Scientist: The target is a STAS domain-containing protein from Streptomyces, possibly just one domain of it.

Its sequence is: MRVSGDLDMHHADEVRSALLGAIAGAPPATEVIIDLTYSSFCDSSGLNALLTARQWAMESGHPLRLGAPSHQMLRLMEITDTVGLFAIGPVPQDREPEV

The starting design, a 94-residue minibinder, is: SKKQKEEEKEDQKIMRDNLKSLIETGDAEHASFILEKMAKFFEKQFKSGKMSKEAYQILEDQLYSAADKLPKSSPIYKVIRKAYKRFKNFLSNN

Folding the sequences together gives this model.
């Protein structure tokens, strides 16, 4: 799933709902990738949305990975001791989602 | 150093932006989680010499100002005030 725009207090609820929907719609046991390439800012509301998605994916049996988090996002995760909770890796270019 | 000063400025902006978000969200449990983690991180940064006393005091002042602007009835007033006291007491002991 691709996130565009800021992961902040103004968008966190929409992002959370979209992430939970993507996890619920994913084929069983498939990895869900949160593509952060086009998102440069995250605050505690955005982090909470990511943590909620992580918990839901884990309970639903889906591996979850963050793709291309910004330097600012990584620093926030380091400061809040949450970086170790996420798998981080490249965004698969051949896996562009489509509807 | 210039690298340390740049990192301190980034960290100060992160604290400022997160305090604004925590206040507007009003989730005391989330705020407590975030601020306790931040306190532990910056205590470690200060003790290891990676953060100056001046930069640490700026973070403390941000917490004070945020709490001072809140009504005592705010769901996160006590949480931010507790974090402020933790920063203040840590600096007094170190």
């Amino acid at each position: 799933m691709r996130v565009s725009g800021d992961l902040d207090m103004h968008h966190a609820d929409e992002v959370r709902s979209a992430l939970l929907g993507a996890i619920a719609g994913a084929p069983p046991a498939t990895e869900v990738i949160i593509d952060l390439t086009y998102s440069s800012f995250c605050d505690s509301s955005g982090l909470n949305a990511l943590l909620t998605a992580r918990q839901w994916a884990m309970e639903s049996g889906h591996p979850l990975r963050l793709g291309a988090p910004s330097h600012q996002m990584l620093r926030l995760m380091e400061i809040t001791d949450t970086v170790g909770l996420f798998a981080i890796g490249p965004v698969p270019q051949d896996r562009e989602p489509e509807v | 150093s210039k690298k340390q000063k740049e990192e301190e400025k980034e960290d100060q902006k992160i604290m400022r932006d997160n305090l604004k978000s925590l206040i507007e969200t009003g989730d005391a449990e989330h705020a407590s989680f975030i601020l306790e983690k931040m306190a532990k991180f910056f205590e470690k940064q200060f003790k290891s010499g990676k953060m100056s006393k001046e930069a640490y005091q700026i973070l403390e002042d941000q917490l004070y100002s945020a709490a001072d602007k809140l009504p005592k009835s705010s769901p996160i007033y006590k949480v931010i005030r507790k974090a402020y006291k933790r920063f203040k007491n840590f600096l007094s002991n170190n």

Where do they meet?

Colleague: The binder's first helix runs past target M9, F41, D43 to S45, H71 and R75. Its second reaches target N48 and E78 to D81, and both lean on target I79. All structures and outcomes here are computed, not measured, and real binding may differ.

Scientist: Binder K20, in the first helix, rests on target M9. Does K20L bind better or worse?

Colleague: Neither, it's predicted to be about the same. Leucine only grazes M9, so its hydrophobicity probably goes unused. The starting design remains the current lead.

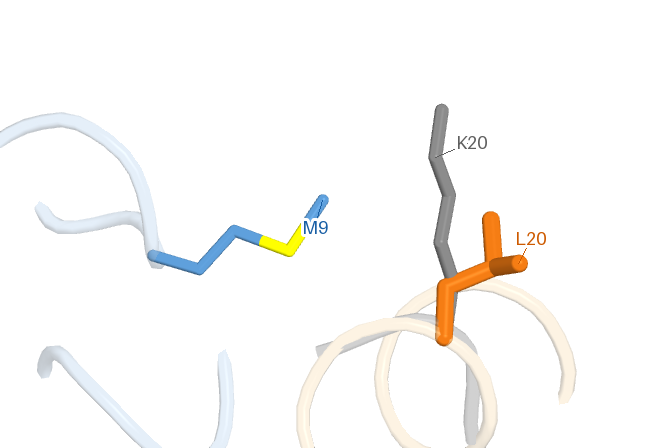
K20L beside target M9, with the old side chain gray, the new one orange and target residues blue. Throughout, dashed lines are the polar contacts of just the one model drawn; some don't hold up in repeat predictions, and the text doesn't count them.

Scientist: Binder D11 forms a salt bridge with target R75 and touches I79. Binder I14 and F41 touch both, and F41 also meets target E78. Is binding preserved with D11E, I14L and F41H?

Colleague: No, predicted binding is reduced. The variant has no reliably modelled position on the target, so contacts can't identify the cause.

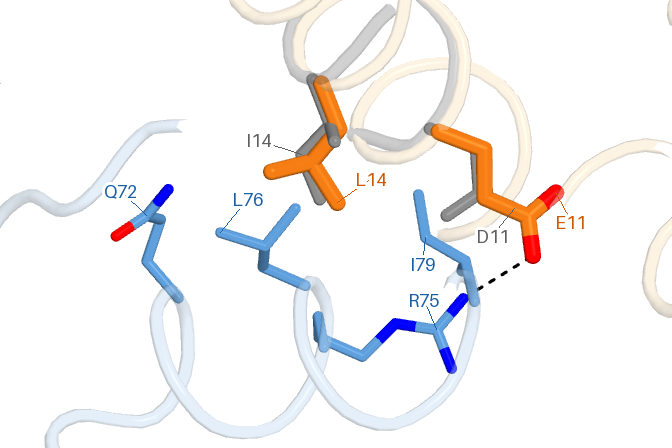
I14L and D11E with target Q72, R75, L76 and I79.

Scientist: Binder H30, in the second helix, hydrogen-bonds to the backbone of target S44 and touches N48. Would H30N make the complex more or less stable?

Colleague: About equally stable in the prediction, so it isn't kept. Asparagine makes no lasting contact, suggesting that histidine's contacts contribute little.

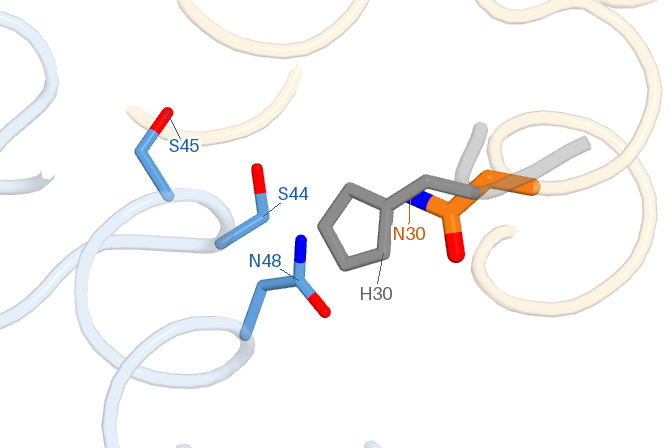
H30N with target S44, S45 and N48.

Scientist: Binder N18 lies against target S44 and hydrogen-bonds to its backbone. Is N18S better or worse?

Colleague: Predicted binding is about level, so N18 stays. Serine just brushes target S44 and L76, while binder I14 gains contact with L76. The hydrogen bond may be dispensable, or the new packing may offset its loss.

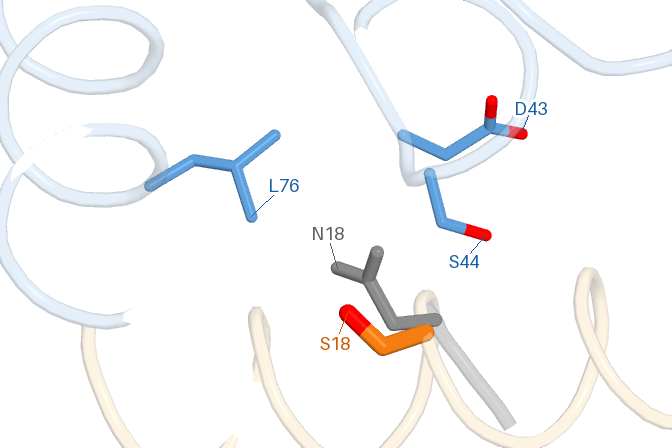
N18S with target D43, S44 and L76.

Scientist: Binder E10 hydrogen-bonds to target H71 and touches R75. Does binding hold up with E10Y?

Colleague: No, it's predicted to drop. Tyrosine lies against target Q72 and R75 and bonds to the Q72 backbone. These contacts apparently don't replace the H71 bond or the negative charge near R75.

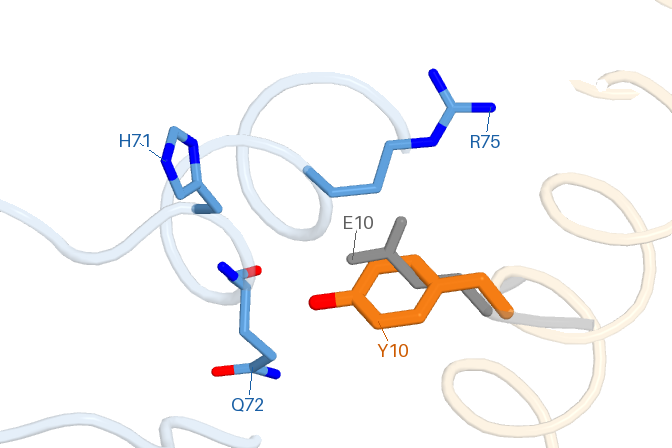
E10Y with target H71, Q72 and R75.

Scientist: Binder D11 and F41 both meet target R75 and I79, while binder E24 touches target M9. What would D11G, E24Y and F41M do to stability?

Colleague: The complex is predicted to be far less stable, with no dependable binding arrangement. Losing D11's salt bridge and putting flexible glycine in a helix could both hurt, but this variant doesn't separate the replacements.

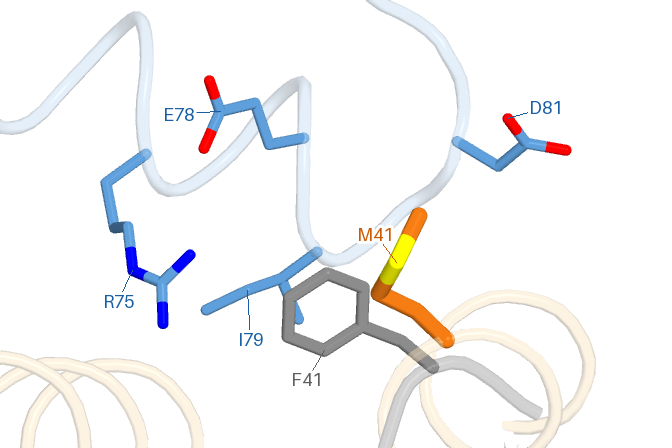
Binder F41M with target R75, E78, I79 and D81.

Scientist: Binder L22 sits against target S44. Does L22Q bind better or worse than the current lead?

Colleague: Neither, by the prediction, so L22 stays. Glutamine hardly reaches S44, which suggests this contact is a minor one.

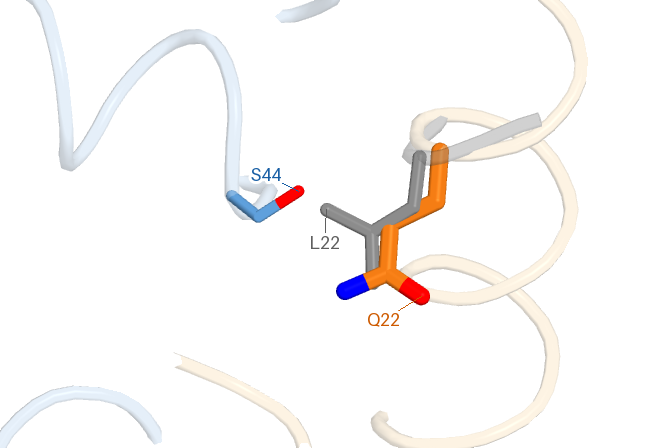
L22Q beside target S44.

Scientist: Back to binder E24, resting on target M9 late in the first helix. Is binding preserved with E24Y alone?

Colleague: Preserved and improved in the prediction, making this the current lead. Tyrosine covers target M9 and H10, while binder K20 loses its M9 contact. A broad ring probably suits methionine and histidine better than a carboxylate does. The earlier triple's loss therefore likely involves its other replacements.

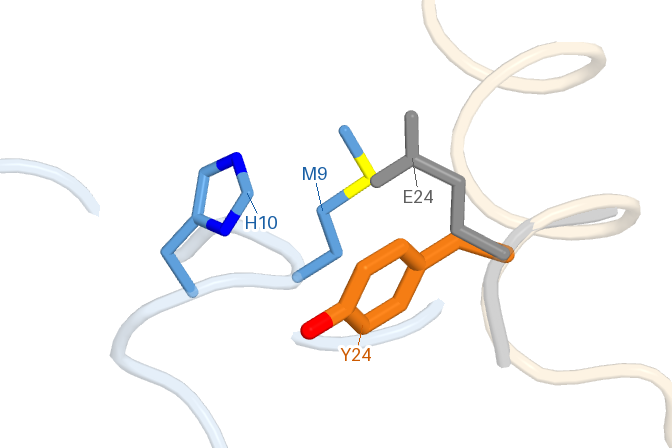
E24Y with target M9 and H10.

Scientist: Binder S21 touches target M9 and D43 and hydrogen-bonds to S44 and S45, including the S45 backbone. Would S21G make the complex more or less stable?

Colleague: Less stable, as modelled. Glycine scarcely meets S44 and S45. The backbones of binder N18 and L22 gain bonds to S44, but apparently can't substitute for the serine hydroxyl.

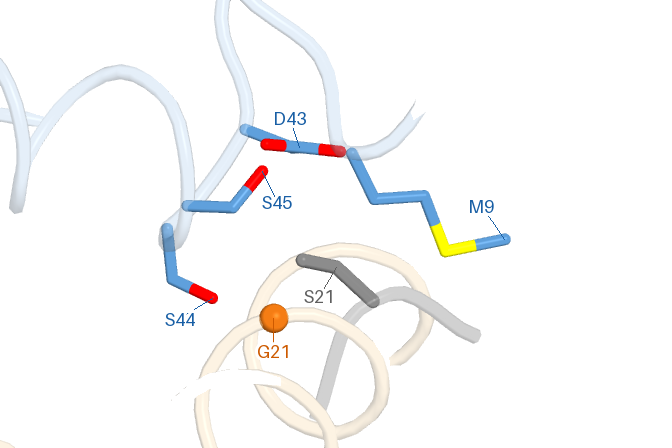
S21G with target M9, D43, S44 and S45.

Scientist: Binder I34, in the second helix, leans on target T80. I'm deciding whether to order I34L. Is it better or worse?

Colleague: Expected binding is about the same, so I34 stays. Leucine touches target S44 as well as T80, and binder L22 gains S44, but binder M38 loses T80. The changes may cancel out.

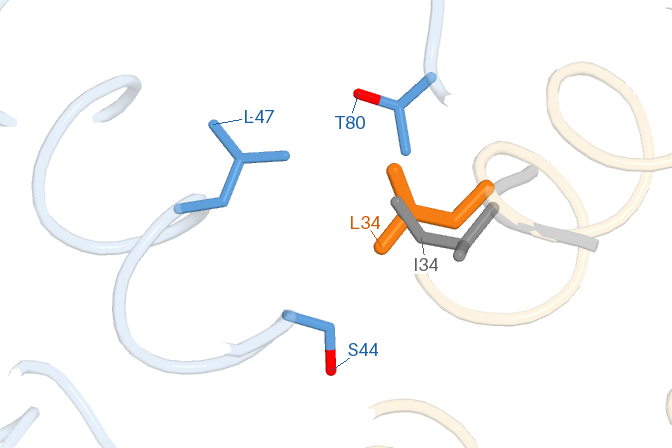
I34L with target S44, L47 and T80.

Scientist: Binder M38 lies across target I79 and T80. Is binding preserved with M38L?

Colleague: No, predicted binding falls sharply. Leucine keeps I79 but loses T80, and binder N18 gains a bond to target S44. I34L sheds the same T80 contact harmlessly, so contacts alone don't explain this. Perhaps flexible, unbranched methionine fits where branched leucine can't.

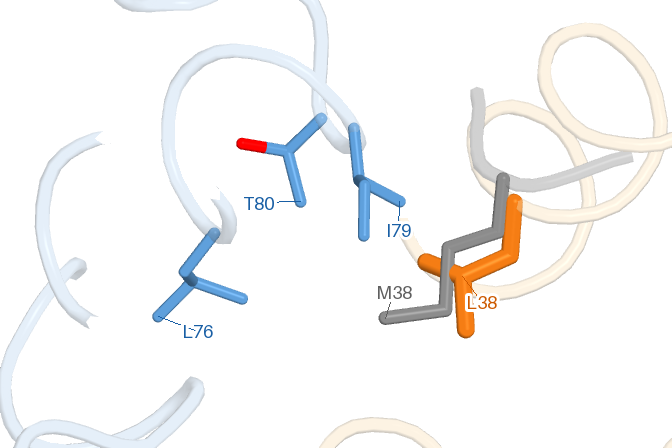
M38L with target L76, I79 and T80.

Scientist: Binder E7 forms a salt bridge with target R75, binder E10 bonds to target H71, and binder D17 touches target F41. How stable is the complex with E7Q, E10D and D17G?

Colleague: Less stable, the prediction says. Glutamine still touches and hydrogen-bonds to R75, but the shorter aspartate hardly reaches H71, and glycine leaves target F41, only brushing D43. Binder M38 also loses target T80, while binder N18 gains a bond to target S44. Shortened side chains may be the trouble, though none is isolated.

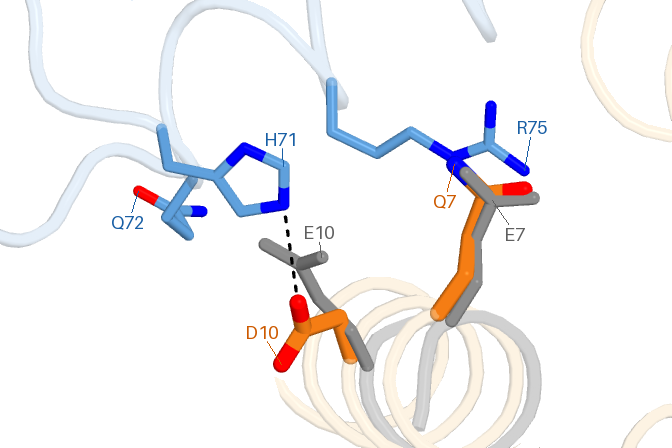
E7Q and E10D with target H71, Q72 and R75.

Scientist: In the current lead, binder H30 touches target N48. Does H30F bind better or worse?

Colleague: Better; predicted binding improves, and H30F joins E24Y in the current lead. Phenylalanine spans target S44, N48 and L51. Binder K20, L22 and F33 gain contact with target M9, S44 and T82 respectively, while binder T25 and M38 lose target S45 and T80. Since asparagine here changes little, the gain probably comes from a nonpolar ring reaching L51.

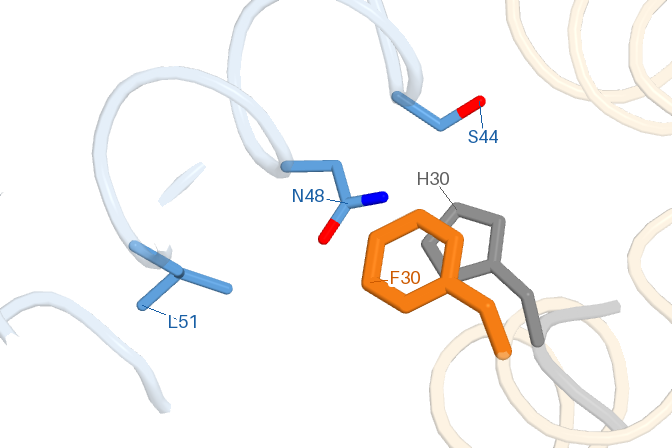
H30F with target S44, N48 and L51.

Scientist: Binder K37 touches target T80 and forms a salt bridge with D81. Binder E7 and E10 still engage target R75 and H71. Is binding preserved with E7N, E10K and K37I?

Colleague: No, it's predicted to be greatly reduced. Binder N7 and K10 make no stable contact, I37 touches T80 and D81 without pairing charges, and binder F33 loses target T82. The lost polar interactions plausibly add up, and lysine may repel R75, but the blame can't be divided.

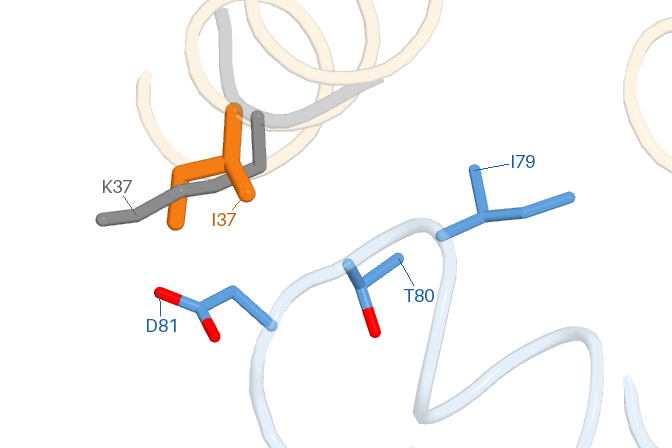
K37I with target I79, T80 and D81.

Scientist: Binder S21 now hydrogen-bonds to target D43 as well as S44 and S45. With F30 present, would S21G raise or lower stability?

Colleague: It lowers computed stability. Glycine only skims those residues, and the binder loses its bond to target H71 and some packing on target M9 and H10. New backbone bonds to S44, and a bond from binder Y24 to target D13, don't appear to make up for the hydroxyl.

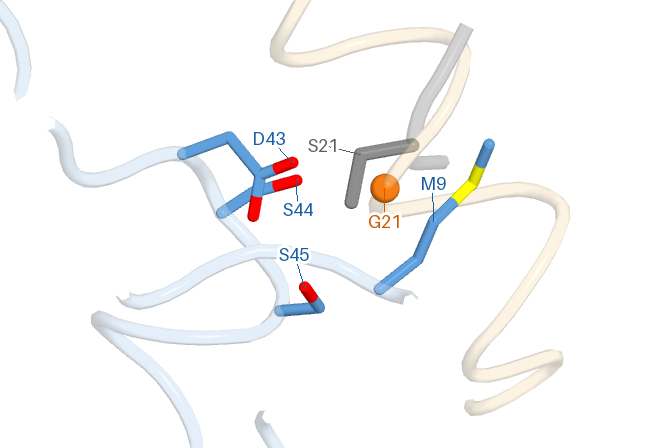
S21G with target M9, D43, S44 and S45.

Scientist: Binder E7 both lies against target R75 and pairs with its charge. Is E7L better or worse?

Colleague: Neither, predicted binding is similar, and it isn't adopted. Leucine keeps the packing on R75, so this salt bridge seems optional.

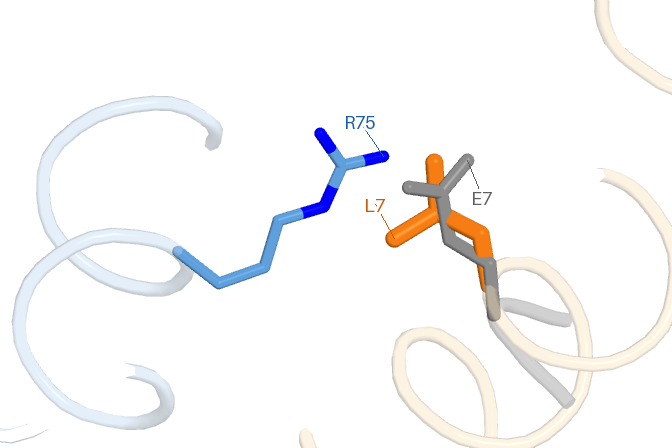
E7L beside target R75.

Scientist: Binder R16 has no consistent target contact, while binder F33 and I34 touch target T82 and T80 respectively. Is binding preserved with R16K, F33W and I34L?

Colleague: Yes, essentially preserved in the prediction, and the current lead stands. Lysine stays off the target, tryptophan adds target L51, and leucine adds target S44. Binder F30 already touches both, which may be why the extra contact brings no clear gain.

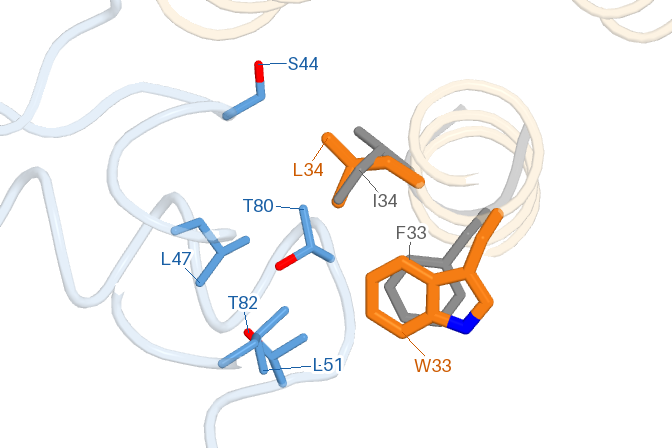
I34L and F33W with target S44, L47, L51, T80 and T82.

Scientist: Binder K2 has no lasting target contact, binder E7 pairs with target R75, and binder N18 touches target S44 and bonds to its backbone. Would K2L, E7Q and N18A make the complex more or less stable?

Colleague: More stable, as predicted, and all three enter the current lead. Leucine stays off the target, glutamine rests on R75, and alanine bonds to S44 through its own backbone. Binder S21 loses its bond to target D43. Small, helix-favoring alanine may sit more comfortably beside S44, but the contacts don't clearly explain the gain, and no single replacement can take credit.

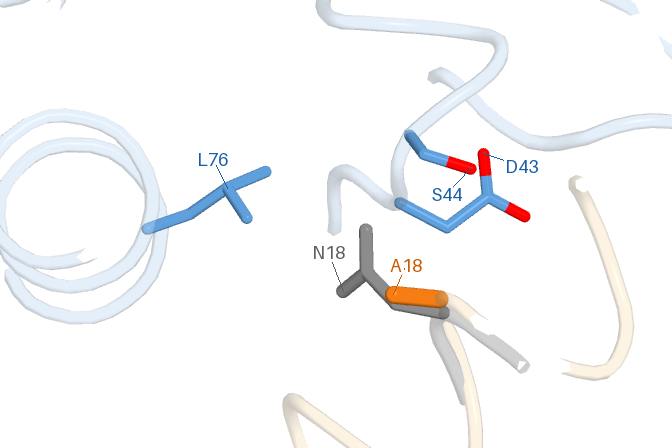
N18A with target D43, S44 and L76.

Scientist: Binder D17 touches target F41, binder D27 in the loop grazes target N48, and binder F42 rests on target I79. Does the D17M, D27Y and F42I variant bind better or worse?

Colleague: Far worse, by the prediction. Methionine keeps target F41, but binder Y27 and I42 hold no contact. The first helix gains packing on target Q72, R75 and I79, while binder Q7 and K20 lose their contacts and S21 loses its S44 bond. Removing the ring from I79 may unsettle the interface, though the other replacements could contribute.

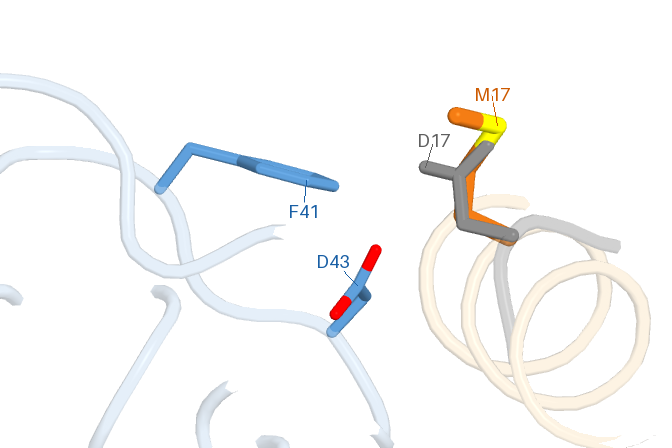
D17M with target F41 and D43.

Scientist: Which design is best overall?

Colleague: The one carrying K2L, E7Q, N18A, E24Y and H30F. It is predicted to bind far better than the start, with a confidently modelled interface.

Its sequence is: SLKQKEQEKEDQKIMRDALKSLIYTGDAEFASFILEKMAKFFEKQFKSGKMSKEAYQILEDQLYSAADKLPKSSPIYKVIRKAYKRFKNFLSNN

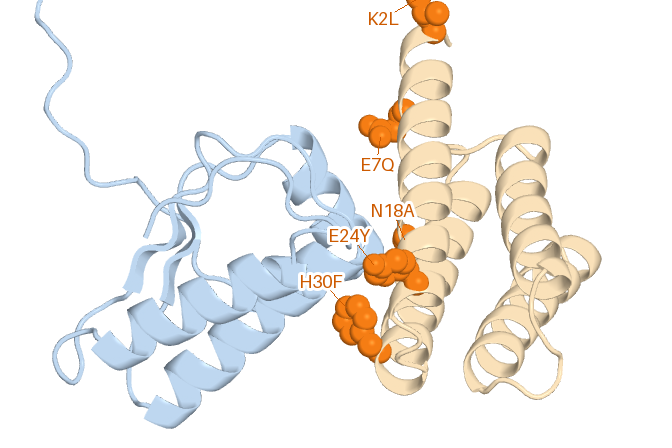
The whole final complex, with the target pale blue, the binder pale orange and side chains that differ from the start as orange spheres.

Scientist: So what does this target want from a binder?

Colleague: The predictions favor aromatic rings on either side of a small hydrogen-bonding residue: binder Y24 on target M9 and H10, binder F30 on target N48 and L51, and between them binder S21 bonding to target S44 and S45. They also favor methionine at binder position 38, against target I79, and glutamate at position 10, reaching target H71. Single replacements support each of these.

With less certainty, they favor keeping hydrophobic binder I14, F41 and F42 around target I79, and the salt bridges from binder D11 to target R75 and binder K37 to target D81. Those positions change only in groups, as does the favorable set of L2, Q7 and A18. Binder positions 7, 18, 20, 22 and 34 tolerate the single replacements tried.

The predictions argue against glycine at binder position 21, tyrosine at 10 and especially leucine at 38, however conservative that replacement looks.